How does a protein take hold of a surface where carboxylates sit right beside greasy side chains? That was the problem posed by this site, formed mostly of β-strands, on a DUF930 domain-containing protein from Microvirga. Burying nonpolar groups generally pays, but taking water away from their acidic neighbours has a price.

The target had this sequence: MEKSLDRLEPVTRMMEICGIKAGEELRRERAYKAVNRVVVDAIEAPEIDNNVVAGTGGAFRHKGHWYQLQFECTLTEDQRSAVSVDFVVGDEIPEAQWEDYGLWK

The starting binder was a nanobody of 113 residues: DVQLVESGGGLVQPGGSLRLSCAASESTLANKIMAWYRQGPGEQRELVAVITGQGILFYADSVKGRFTISRDNAKNMVYLLMSNLRPEDTAVYYCNRGNGVPWGQGTQVTVSS

All structures and binding effects here were computed, and none was checked by experiment. Residues are numbered sequentially along each chain, not by an antibody scheme.

In the starting model, the binder's CDR1 lay against the target's strands, CDR2 hydrogen-bonded to target Glu72, and CDR3 reached target Glu29 and Phe87. Every edit was made in the binder, on the best design so far, which I'll call the reference.

We begin with Phe58 to Ile in CDR2, together with Gly98 to Tyr in CDR3. Predicted binding strength was far lower than for the reference. Phe58 had rested on target Glu47, Ala54, Gly55 and Thr56, while Gly98 had grazed target Phe87, Val88 and Val89. The design had no reliable placement, so either a lost aromatic surface or crowding at position 98 could have been responsible.

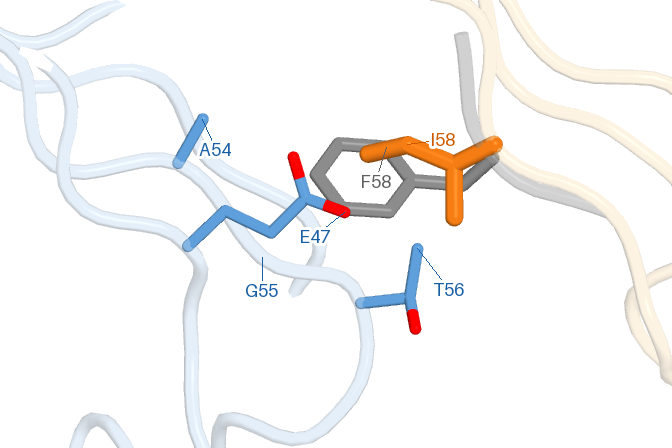
Phe58 to Ile is laid onto the earlier pose, with the old side chain gray, the new one orange, and target Glu47, Ala54, Gly55 and Thr56 blue. Throughout, dashed lines are the polar contacts of just the one model drawn; the text goes by what most predictions agree on, which may be fewer bonds.

Ile33 to Thr, in CDR1, was predicted to impair binding. Ile33 had packed against target Gln70, Phe71, Asp86, Phe87 and Val88, with its backbone hydrogen-bonded to Asp86. No dependable pose emerged with threonine. It branches as isoleucine does but is smaller and carries a hydroxyl, which suggested that this patch preferred a fuller nonpolar side chain.

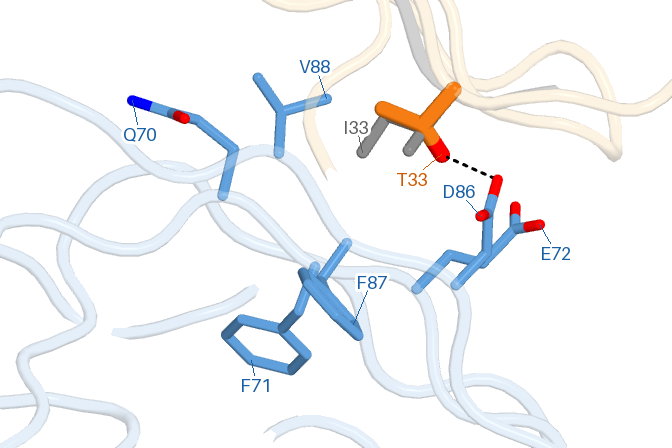
Ile33 to Thr is shown with target Gln70, Phe71, Glu72, Asp86, Phe87 and Val88.

With Ile33 to Leu and, in CDR3, Arg97 to Met, the modelled interaction kept about the strength of the reference. Leucine still met target Phe71, Asp86 and Val88, though no longer Gln70 or Phe87. Arg97 had only brushed target Phe87 and Val88, and methionine brushed just Phe87. A hydrophobic residue of the same size apparently sufficed at position 33, but neither edit was kept.

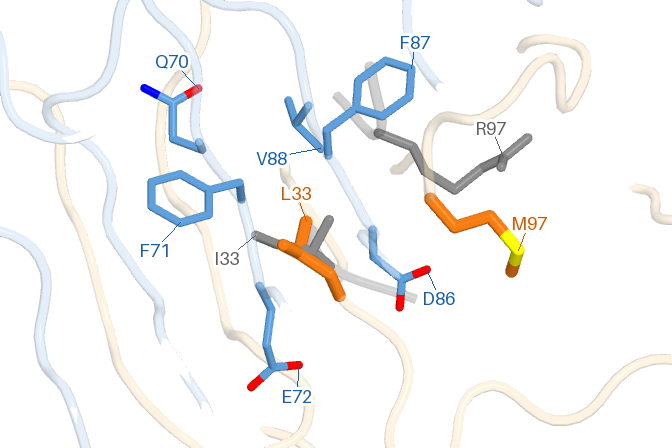
Ile33 to Leu and Arg97 to Met appear with target Gln70, Phe71, Glu72, Asp86, Phe87 and Val88.

After Ile33 to Glu and Phe58 to Leu, the binder was expected to bind much more loosely, and it could not be placed with confidence. In the old pose, glutamate would have brought a negative charge against nonpolar groups and target Asp86. That was a plausible cause, although the ring that had covered target Ala54 and Thr56 was removed at the same time.

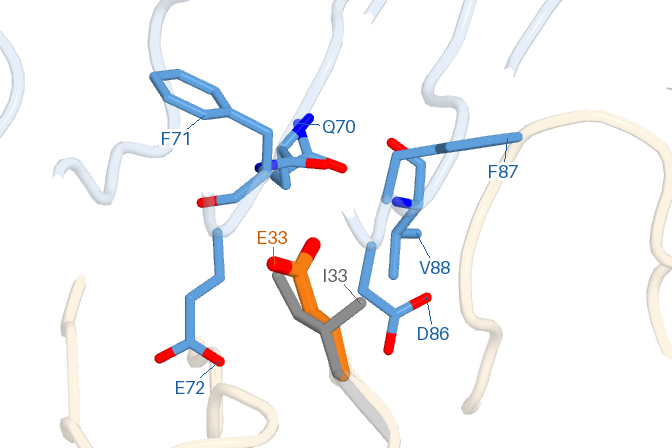
Ile33 to Glu is laid onto the earlier pose, beside target Gln70, Phe71, Glu72, Asp86, Phe87 and Val88.

Gly98 to Met, by itself, pushed predicted binding sharply downward and left the pose uncertain. Glycine had made only glancing contact with target Phe87, Val88 and Val89, but light contact need not mean spare room. A large side chain may not have fitted, or the loop may have needed glycine's flexibility. Either reading also suited the earlier tyrosine design.

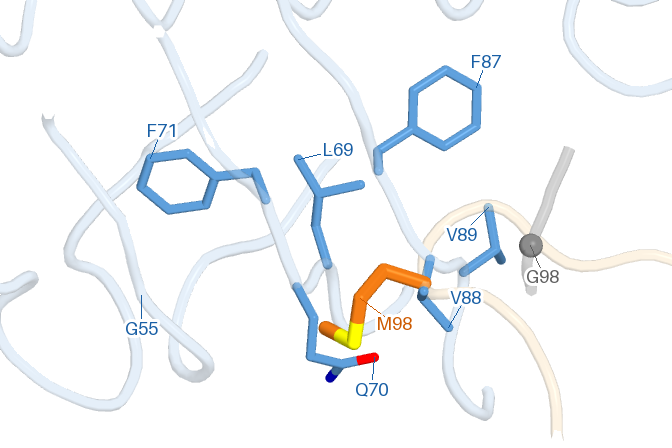
Gly98 to Met is laid onto the earlier pose, among target Gly55, Leu69, Gln70, Phe71, Phe87, Val88 and Val89.

The design combining Ile56 to Trp in CDR2 with Gly98 to Met was computed to bind far less tightly than the reference. Ile56 had skimmed target Glu47, Val52, Ala54 and Glu72, and the new contacts could not be trusted. Since the methionine alone had caused a large drop, this told us little about tryptophan.

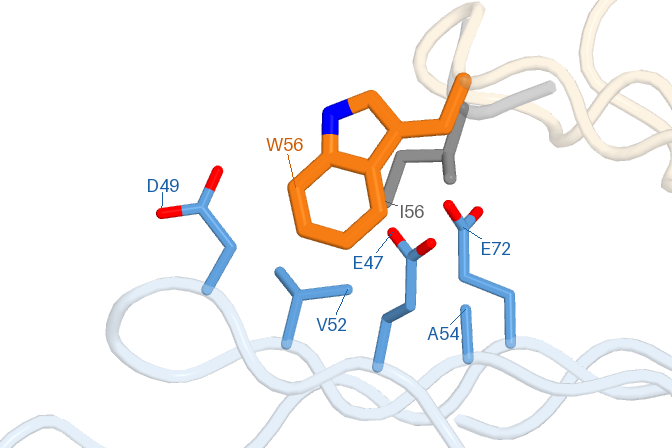
Ile56 to Trp is laid onto the earlier pose, near target Glu47, Asp49, Val52, Ala54 and Glu72.

For Met34 to Ile in CDR1 with Val101 to Pro in CDR3, modelled binding strength seemed lower than for the reference. Neither original residue had touched the target steadily, and the design had no clear pose, so contacts did not explain the loss. A change in the binder's own packing or loop shape was possible.

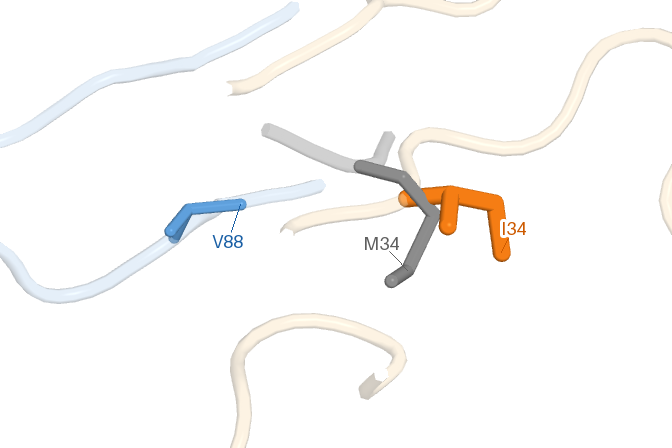
Met34 to Ile is shown with target Val88.

Lys32 to His, in CDR1, was predicted to improve binding, and this design became the reference. Both side chains only grazed target Asp86, but the whole pose shifted. Binder Ala35 now met target Val88, and framework Leu47 moved from target Gln70 to Gly90. There were apparent costs too: binder Glu46 approached the like charge of target Asp91, and hydrogen bonds were lost from the Ile33 backbone to target Asp86 and from binder Thr52 to target Glu72. The gain may have come from the new seating as a whole.

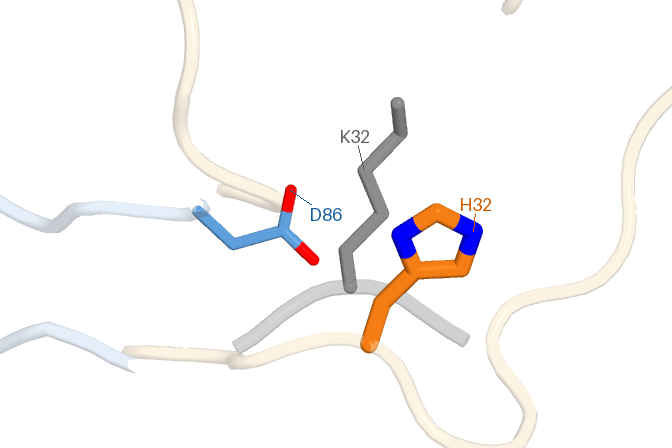
Lys32 to His is shown with target Asp86.

With Ile33 to Met and, in CDR2, Gly53 to Ile, the computed interaction gained strength over the reference, and both edits were carried forward. Methionine kept isoleucine's packing partners, reached target Glu72 as well, and recovered the backbone hydrogen bond to target Asp86. Ile53 retained glycine's backbone bond to Glu72 and added packing against it, a reminder that glutamate has a hydrocarbon stem. Binder His32 also settled onto target Asp86. This design alone could not divide the credit.

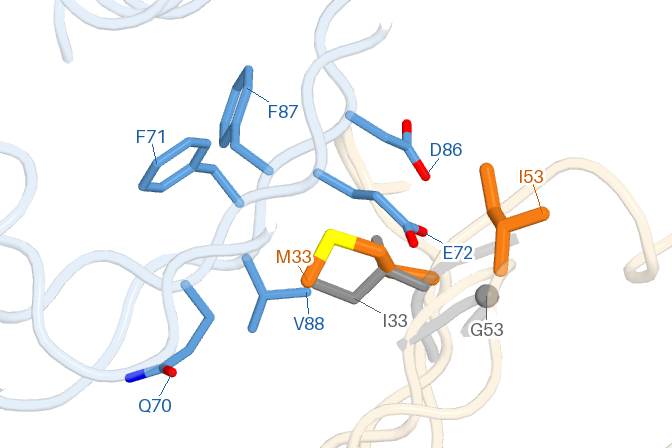
Ile33 to Met and Gly53 to Ile appear with target Gln70, Phe71, Glu72, Asp86, Phe87 and Val88.

After Gly100 to Trp, in CDR3, the binder was expected to hold on much more loosely. Glycine had lightly touched target Glu29, whereas tryptophan found no steady partner. Some packing was gained elsewhere, but binder His32 lost both its packing and a hydrogen bond with target Asp86. The bulky ring seemed to disturb the interface while contributing little itself.

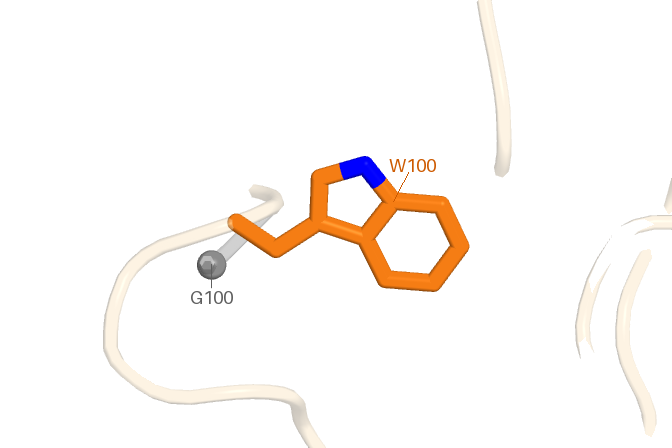
Gly100 to Trp is shown with the old binder laid onto the new pose and no target residue near enough to draw.

Met33 to Ile moved predicted binding essentially nowhere, so methionine stayed. Isoleucine gave up target Gln70 and Phe87 but kept Phe71, Glu72, Asp86 and Val88, along with the backbone bond. Because this reversal left Ile53 in place, it pointed to Gly53 to Ile as the main source of the earlier gain.

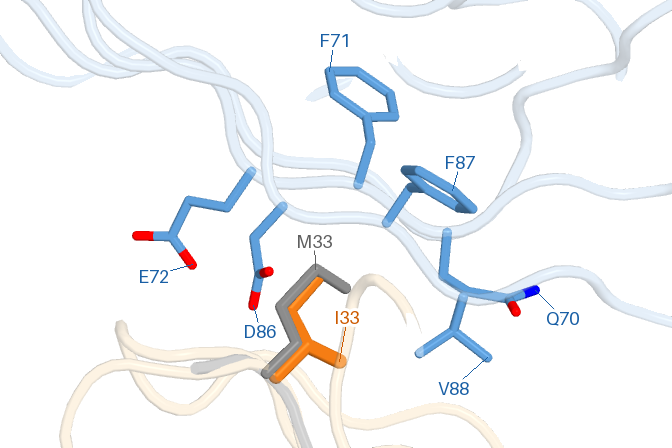
Met33 to Ile is shown with target Gln70, Phe71, Glu72, Asp86, Phe87 and Val88.

The design carrying Val50 to Leu and Thr52 to Arg, both in CDR2, was modelled as binding far less tightly than the reference. Val50 had sat against target Gln70 and Val88, and Thr52 had both touched and hydrogen-bonded to target Glu72. Arginine might look a natural partner for glutamate, but both edits added bulk where small residues already made contact. Without a credible pose, crowding remained an inference, and neither edit could be singled out.

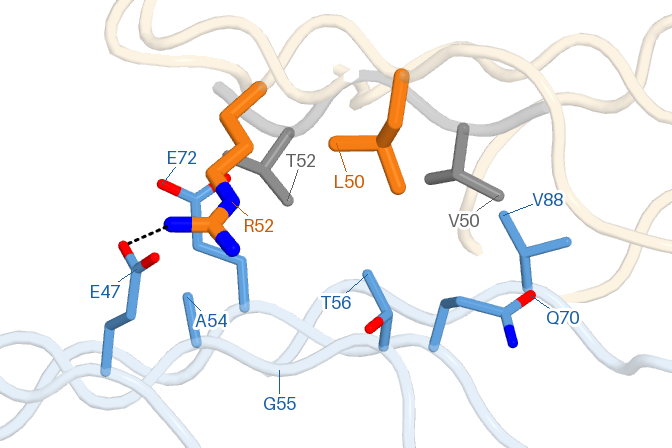
Val50 to Leu and Thr52 to Arg appear with target Glu47, Ala54, Gly55, Thr56, Gln70, Glu72 and Val88.

For Val50 to His alone, computed binding strength was far below that of the reference, and no convincing pose was found. A larger, polar ring probably suited the space against target Gln70 and Val88 poorly. Together with the leucine design, this suggested a tight size limit at position 50.

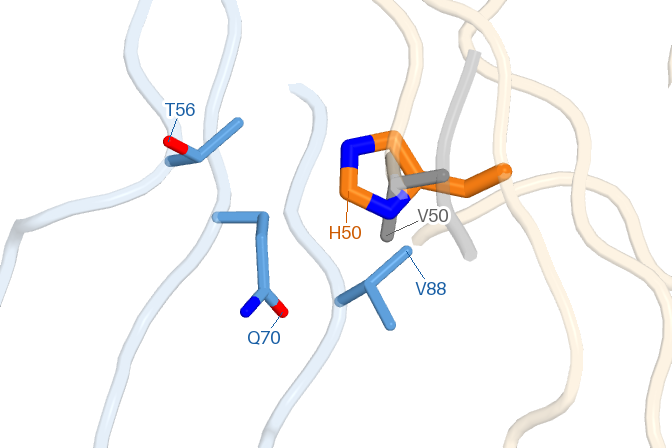
Val50 to His is shown with target Thr56, Gln70 and Val88.

Gln54 to Ser, in CDR2, was predicted to improve binding and gave us a new reference. Glutamine had leaned on target Val52 and Glu72, bonding to Glu72 through its backbone. Serine gave up the packing, kept that bond, and added a side-chain hydrogen bond to the same glutamate. A hydroxyl held close to the backbone apparently served this carboxylate better than a long, flexible amide.

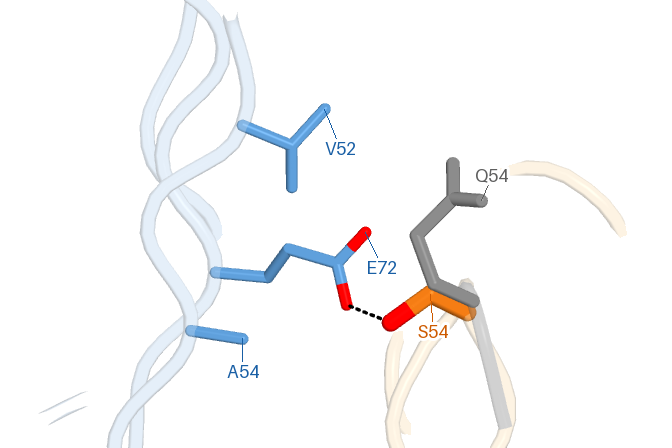
Gln54 to Ser is shown with target Val52, Ala54 and Glu72.

When Gly100 to Trp was made on this background, the modelled interaction lost much of its strength against the reference. Tryptophan, like glycine, merely skimmed target Glu29. Despite some new contacts elsewhere, binder His32 stopped packing against target Asp86, and binder Ile53 shifted its packing from target Glu72 to Asp86. Again, the harm seemed to arise away from the edit.

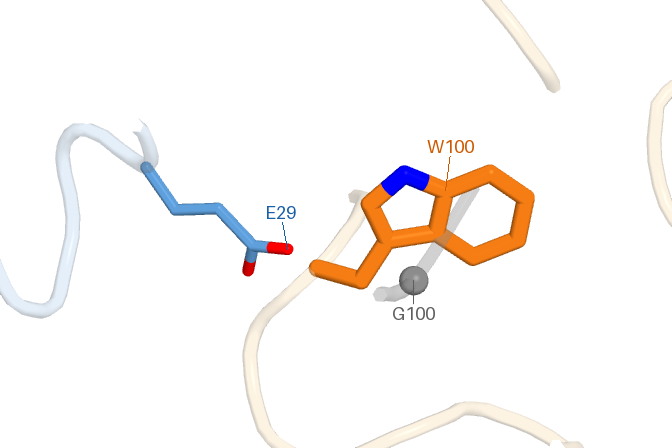
Gly100 to Trp is shown with target Glu29.

After Met33 to Ile, now with Ser54 present, the binder was expected to bind about as before. Isoleucine again let go of target Gln70 and Phe87 while keeping the other packing and the backbone bond to Asp86. Methionine remained, though its extra reach seemed to matter little.

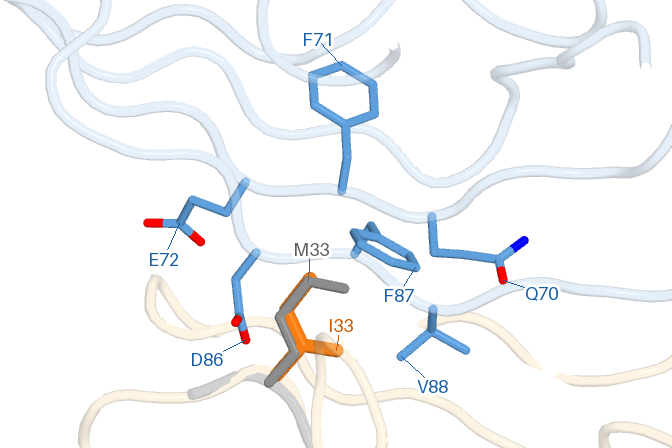
Met33 to Ile appears among target Gln70, Phe71, Glu72, Asp86, Phe87 and Val88.

His32 to Lys pushed predicted binding downward, so histidine was retained. It had packed against target Asp86 and hydrogen-bonded to it, whereas lysine hardly touched that residue despite its opposite charge. Binder Leu47 returned from target Gly90 to Gln70, and binder Glu46 moved away from target Asp91. Histidine thus seemed to support both a local bond and a more favorable seating.

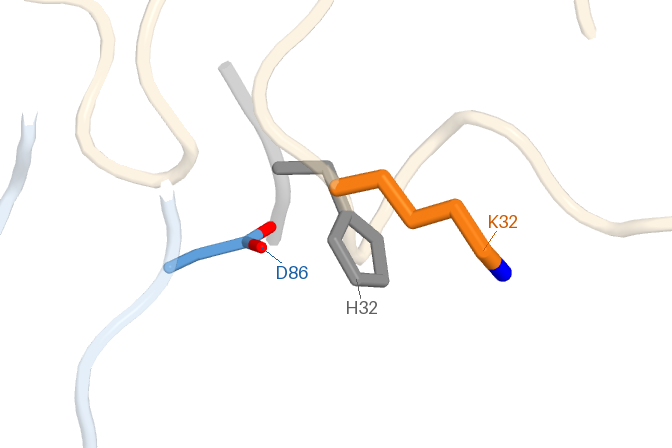
His32 to Lys is shown with target Asp86.

The best design overall therefore carried Lys32 to His, Ile33 to Met, Gly53 to Ile and Gln54 to Ser. Its interface was modelled with confidence, and its predicted binding was far better than at the start.

Its sequence was: DVQLVESGGGLVQPGGSLRLSCAASESTLANHMMAWYRQGPGEQRELVAVITISGILFYADSVKGRFTISRDNAKNMVYLLMSNLRPEDTAVYYCNRGNGVPWGQGTQVTVSS

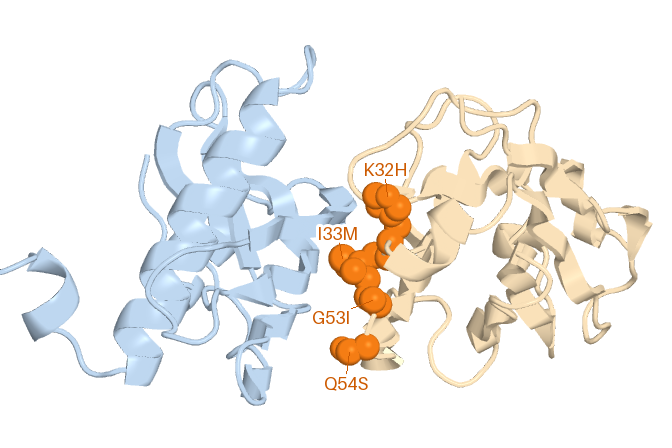
The whole final complex is shown with the target pale blue, the binder pale orange, and the side chains that differ from the start as orange spheres.

So what did this target want from a binder? The predictions favored neutral hydrogen-bonding partners for its acids. Target Glu72 was held by binder Thr52, the Ser54 hydroxyl and the backbone at positions 53 and 54, with Ile53 packed alongside. Target Asp86 was met by binder His32, the backbone at 33, and Asn99, which also bonded to the target's backbone at Val85 and Phe87 but was never varied.

For the patch around target Phe71 and Val88, the predictions favored a sizeable nonpolar residue at binder position 33, with methionine and isoleucine about equal, and a compact valine at 50. Binder Ala35, Leu47, Ile56 and Phe58 supplied further packing, though none was tested alone.

They disfavored polar or acidic side chains at binder position 33, lysine at 32, and added bulk at 50, 98 and 100. Acidic as the site was, the modelled gains came with close fit and hydrogen bonds, and none came from adding positive charge.